# Antibody Fv variants against a phage minor tail protein

A phenylalanine set among other aromatic and aliphatic side chains marks the site considered here, a surface built mostly of β-strands on the minor tail protein of an unclassified Caudoviricetes phage. The binder is an antibody Fv. All structures and binding outcomes below are computational predictions, not measurements.

Target sequence: MTTLSEIRTALAQTIKEGVDKPLHVYETVEEVANAPCIMIEPFRADYEGAFQRGMHTWEMYVFVLASRAPGSATGQKLLDQMVSGSGPNSVVQILDANPKLGGLHGVDDAACYGMKGYGGSFEWAKVAHVGAILQVRVLIDPDA

Starting design: VH: EVQLQESGPSLVKPSQTLSLTCSVTGDFKQFGSFSWIRKFPGNKLEYMGYIFGKWFKVYHPSLKSRISITRDTSKNQYYLQLNSVTTEDTATYYCASEDRFVWGAGTTVTVSS VL: DIVLTQSPATLSVTPGDSVSLSCRASQSQRSAVHWYQQKSHESPRLLIKYGGKRHSGIPSRFSGSGSGTDFTLSINSVETEDFGMYFCQQENFFIDTFGGGTKLEIK

Binder residues carry the prefix H: (heavy chain) or L: (light chain), and unprefixed residues, such as that phenylalanine, Phe63, belong to the target. Numbering is sequential along each chain. Each mutant is made from and compared with the baseline, the best design up to that point.

## 1. H:Lys54Ser, H:Asp99Asn, L:Ser31Asp and L:Phe94Asn

This mutant is predicted to be a winner for binding and becomes the baseline. In CDR-H3, H:Asn99 keeps the aspartate's contact with Phe43 and adds hydrogen bonds to the Phe43 backbone and, through its own backbone, to Arg44. An amide can donate a hydrogen bond where a carboxylate cannot, which may suit this strand. L:Asp31 trades contact with Tyr113 for a salt bridge to Arg137. Meanwhile, H:Ser54 gives up Trp124, and L:Asn94 only grazes Gly117 and Tyr118, which the phenylalanine engaged. No single replacement can be credited.

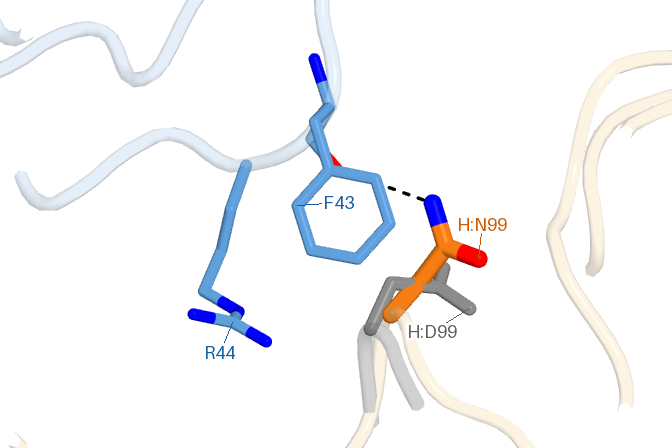
H:Asp99Asn beside Phe43 and Arg44, with the old side chain gray, the new one orange and target residues blue. In every panel, a dashed line is a polar contact in that particular model; some don't hold up in repeat predictions, and the text doesn't count them.

## 2. H:Lys57Thr

H:Lys57Thr is expected to strengthen binding and is carried forward. Both residues make the same backbone-to-backbone hydrogen bond from CDR-H2 to Ser121. Nearby, H:Trp55 gains a backbone bond to Glu123 and contact with Glu41, while losing Leu65. Threonine is β-branched and favors an extended backbone, so it may steady the pairing with the target strand.

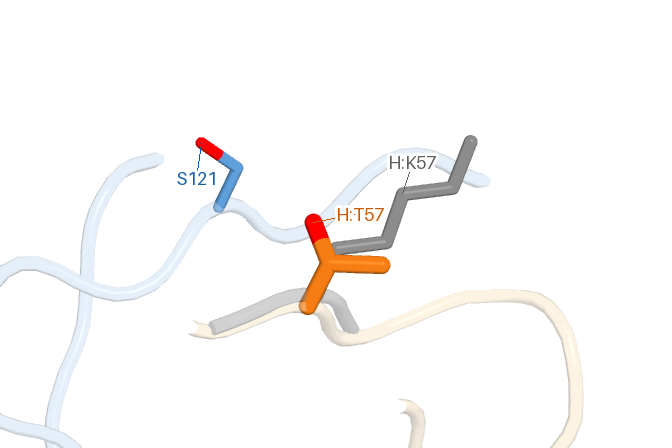
H:Lys57Thr beside Ser121.

## 3. H:Phe31Tyr and L:Phe93Asp

Against the target, this pair shows essentially no change in computed affinity, and the baseline stands. H:Tyr31 rests against Glu41, which the phenylalanine only brushed. In CDR-L3, L:Asp93 keeps a backbone bond to Gly117 but loses the one to Tyr118, along with the ring's contacts with Met115 and Tyr118. The two effects may cancel, or both may be small.

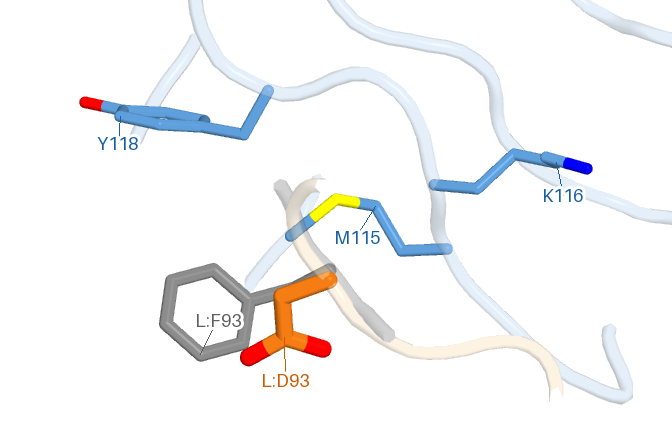
L:Phe93Asp with Met115, Lys116 and Tyr118.

## 4. H:Ser33Gly, H:Ser54Gly, H:Phe56Asp and H:Glu98Arg

With these replacements, predicted binding weakens sharply, and the baseline is kept. The mutant cannot be placed reliably on the target, so only its former contacts are known. The serines made marginal contacts, H:Glu98 engaged Phe43 and Arg44, and H:Phe56 lay among Phe63, Phe122, Ile133 and their neighbors. A carboxylate in that hydrophobic pocket is a plausible cause, though an arginine near Arg44 and two flexible glycines could also contribute.

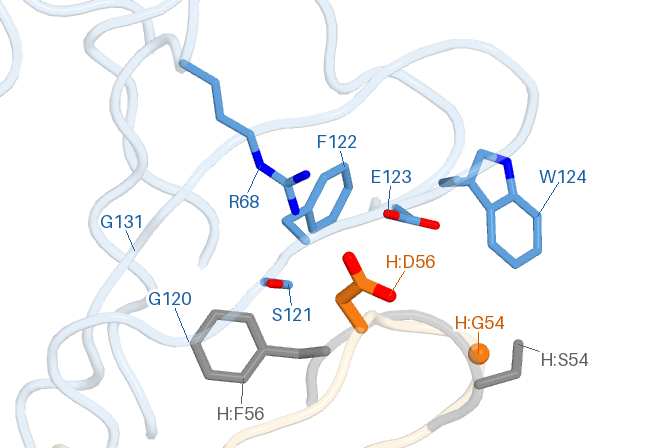
H:Phe56Asp and H:Ser54Gly laid onto the baseline pose, near target residues Gly120 to Trp124 and Gly131.

## 5. H:Phe56Ile

H:Phe56Ile is a loser for modelled binding by a wide margin and is dropped. Isoleucine still reaches Phe63 and Phe122 but loses Gly120, Ser121, Gly131 and Ile133. H:Asn99 also loses its bond to the Phe43 backbone. Hydrophobicity alone appears insufficient here: a flat ring can lie across the glycines and span the pocket, which a shorter, branched side chain probably cannot.

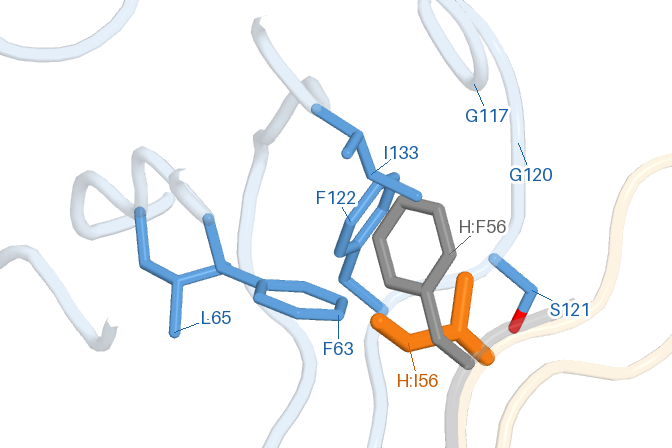
H:Phe56Ile with Phe63, Gly120, Ser121, Phe122 and Ile133.

## 6. H:Phe56Ile and L:Arg30Leu

The prediction is that this pair greatly weakens binding, so it is not retained. H:Ile56 again touches only Phe63 and Phe122. In CDR-L1, L:Arg30 had just grazed Tyr113, and leucine finds no lasting partner. Since H:Phe56Ile alone produces a large predicted loss, little can be concluded about the leucine.

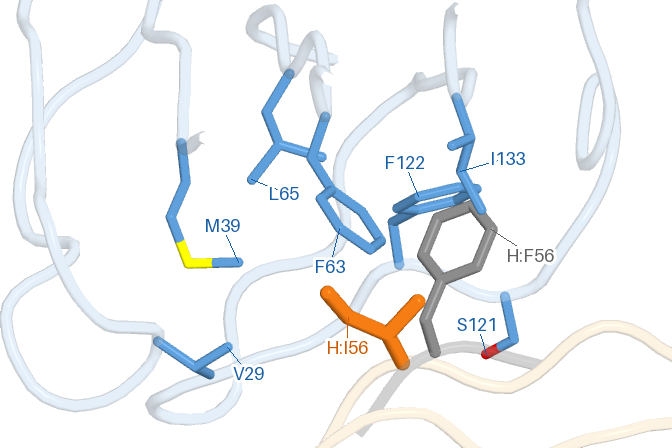
H:Phe56Ile with Phe63, Leu65, Phe122 and Ile133.

## 7. H:Asn99Tyr

Variant H:Asn99Tyr shows a large loss in computed affinity and is set aside. Asparagine lay against Phe43 and hydrogen-bonded to its backbone and to Arg44. Tyrosine makes neither bond and scarcely reaches Phe43. Despite its aromatic neighbor, this position seems to suit a compact polar group that can approach the target backbone.

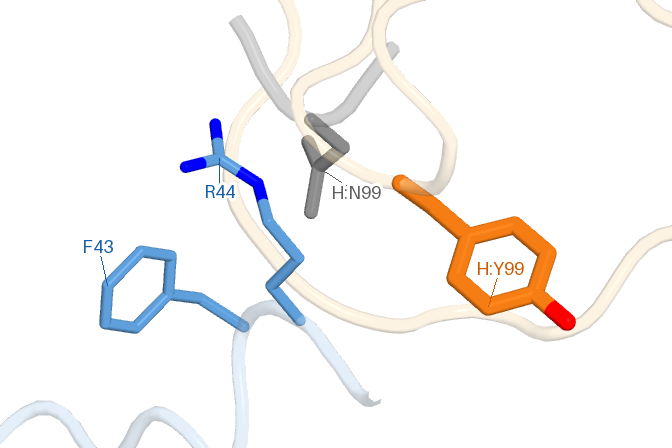
H:Asn99Tyr beside Phe43 and Arg44.

## 8. H:Phe52Tyr and L:Asn94Ile

With this pair, predicted binding improves, and the mutant becomes the baseline. H:Tyr52 keeps the contacts with Tyr61 and Phe63 but loses those with Glu41 and Phe43. L:Ile94, like the asparagine, only skims Gly117 and Tyr118. These contacts do not explain the gain, and neither replacement is tested alone.

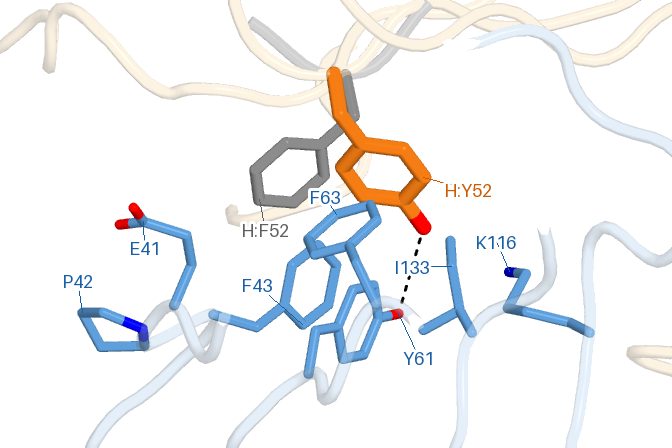
H:Phe52Tyr with Glu41, Phe43, Tyr61 and Phe63.

## 9. H:Phe31Met, H:Ser33Gly, H:Phe101Leu and L:Arg30Val

This mutant is a heavy loser for predicted binding and is discarded. None of the new residues holds a steady contact with the target. H:Phe31 and H:Ser33 were peripheral, but H:Phe101 lay against Arg44, and in this baseline L:Arg30 touches Gly114 and hydrogen-bonds to Gln135 and the Met115 backbone. Valine has neither the reach nor the donors for this. H:Glu98 and H:Asn99 lose hydrogen bonds too, so the damage may have several sources.

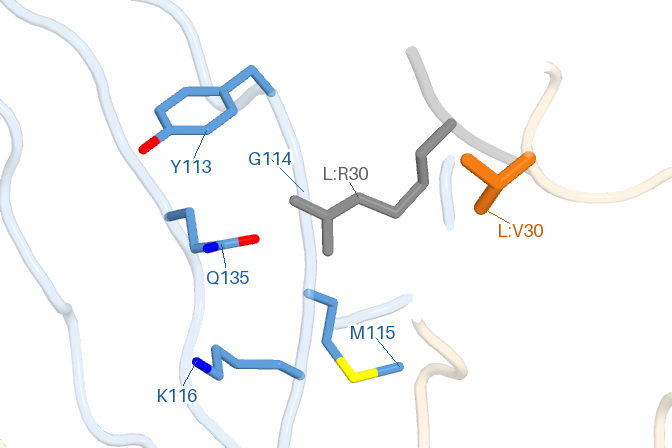
L:Arg30Val with Gly114, Met115 and Gln135.

## 10. L:Glu91Gln

L:Glu91Gln is expected to weaken binding, and the glutamate stays. Glutamine preserves the hydrogen bond to Gln135 and still touches Lys116, but cannot form the salt bridge with it. Because the two side chains are nearly the same shape, the lost charge is the likely cause. L:Arg30 and L:Tyr50 also shed some contacts.

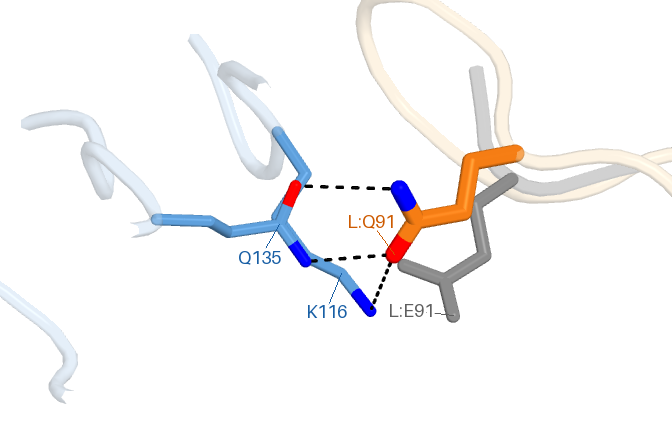
L:Glu91Gln with Lys116 and Gln135.

## 11. H:Tyr52Met, H:Phe56Ile, H:Thr57Tyr and L:Tyr50Leu

This variant shows a severe loss in computed affinity, leaving the baseline unchanged. No dependable bound arrangement emerges. The replacements remove two CDR-H2 rings that met Phe63, alter the residue paired with Ser121, and delete the L:Tyr50 hydrogen bonds to Arg44 and Glu59. H:Phe56Ile was already costly alone, so the effects of the others remain unresolved.

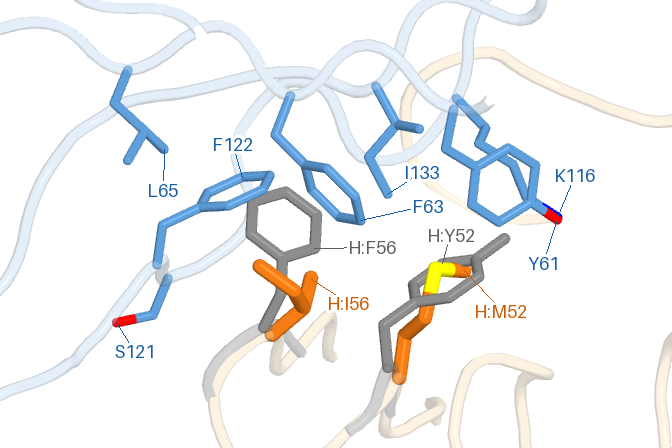
H:Phe56Ile and H:Tyr52Met with Tyr61, Phe63, Phe122 and Ile133.

## 12. H:Ser33Thr

With H:Ser33Thr, modelled binding holds about steady, and serine is retained. Serine just brushes Phe43, and threonine brushes both Phe43 and Tyr61, suggesting room for a methyl group but little reward for it. The salt bridge from L:Asp96 to Lys116 disappears without an evident net cost.

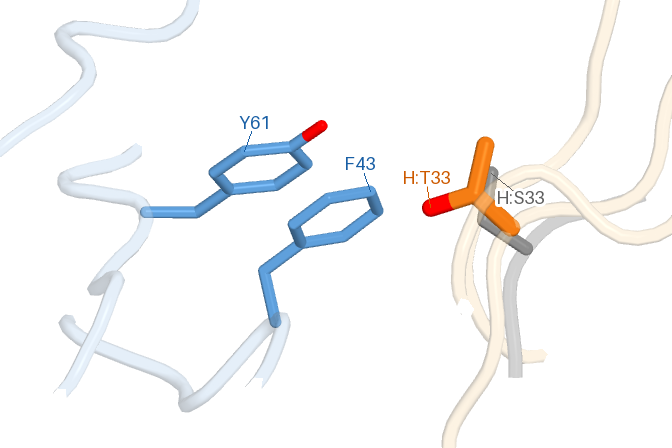
H:Ser33Thr near Phe43 and Tyr61.

## 13. L:Lys53Thr and L:Phe93Tyr

This pair is a loser for predicted binding and is not adopted. L:Thr53 loses the contact that the longer lysine made with Phe51. L:Tyr93 keeps Met115 and both backbone bonds, to Gly117 and Tyr118, but no longer nestles against Tyr118. L:Tyr50 also loses Phe51 and Tyr113, and L:Glu91 its salt bridge. The light chain may be seated less well, through either replacement or both.

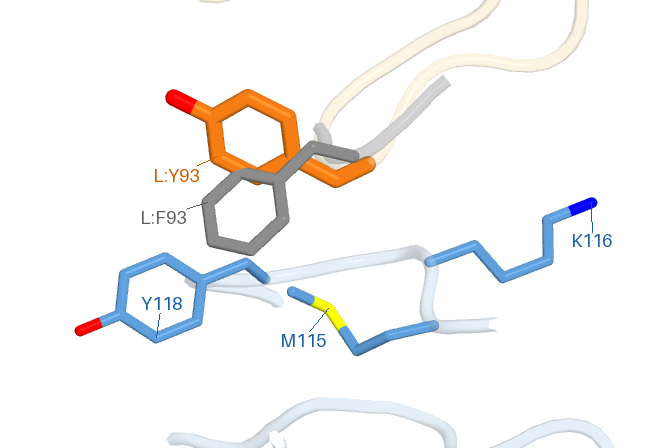
L:Phe93Tyr with Met115, Lys116 and Tyr118.

## 14. H:Thr57Ala

H:Thr57Ala is predicted to weaken binding greatly, and threonine stays. The backbone bond to Ser121 survives, so local contacts do not explain the loss. Elsewhere, H:Tyr50 leaves Lys116, and H:Glu98 and H:Asn99 each lose a hydrogen bond. Alanine's low strand propensity may unsettle CDR-H2, which would also fit threonine's advantage over lysine.

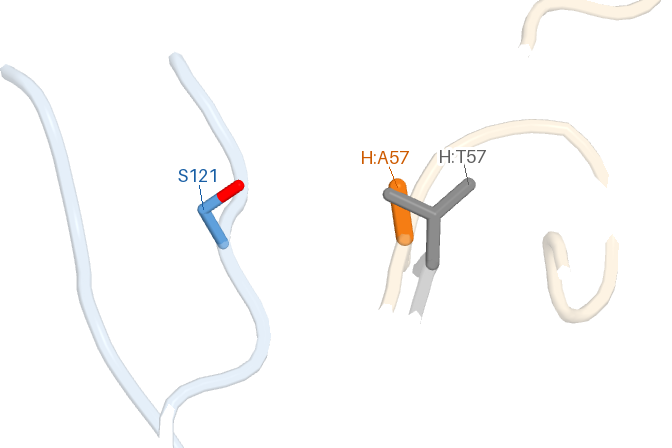
H:Thr57Ala beside Ser121.

## The resulting design

The best design overall is mutant 8, which carries H:Phe52Tyr, H:Lys54Ser, H:Lys57Thr, H:Asp99Asn, L:Ser31Asp and L:Phe94Ile relative to the start. It is predicted to bind far better than the starting design, and its interface is modelled with confidence.

Final sequence: VH: EVQLQESGPSLVKPSQTLSLTCSVTGDFKQFGSFSWIRKFPGNKLEYMGYIYGSWFTVYHPSLKSRISITRDTSKNQYYLQLNSVTTEDTATYYCASENRFVWGAGTTVTVSS VL: DIVLTQSPATLSVTPGDSVSLSCRASQSQRDAVHWYQQKSHESPRLLIKYGGKRHSGIPSRFSGSGSGTDFTLSINSVETEDFGMYFCQQENFIIDTFGGGTKLEIK

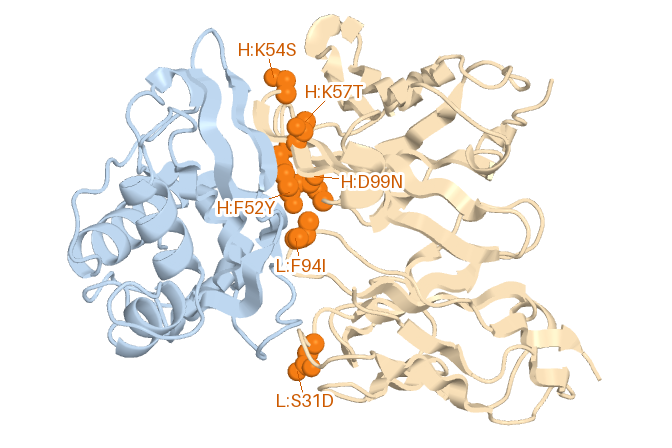
The final complex, with the target pale blue, the binder pale orange and side chains that differ from the start as orange spheres.

## What the target wants from a binder

The predictions favor an aromatic CDR-H2 over the hydrophobic patch around Phe63. H:Phe56 has the strongest support, flanked by H:Tyr52 and by H:Trp55, whose contacts are extensive but which is never replaced. They also favor β-branched H:Thr57 opposite Ser121, a compact amide at H:Asn99 beside Phe43 and Arg44, and a negative charge at L:Glu91 facing Lys116. L:Arg30, L:Tyr50 and H:Phe101 contribute contacts, but are only replaced in combination, so their individual importance is uncertain.

The predictions disfavor trading the H:Phe56 ring for isoleucine, shortening H:Thr57 to alanine, putting a bulky ring in place of H:Asn99 and neutralizing L:Glu91. Every mutant that replaces several interface aromatics at once with aliphatic residues also fares poorly.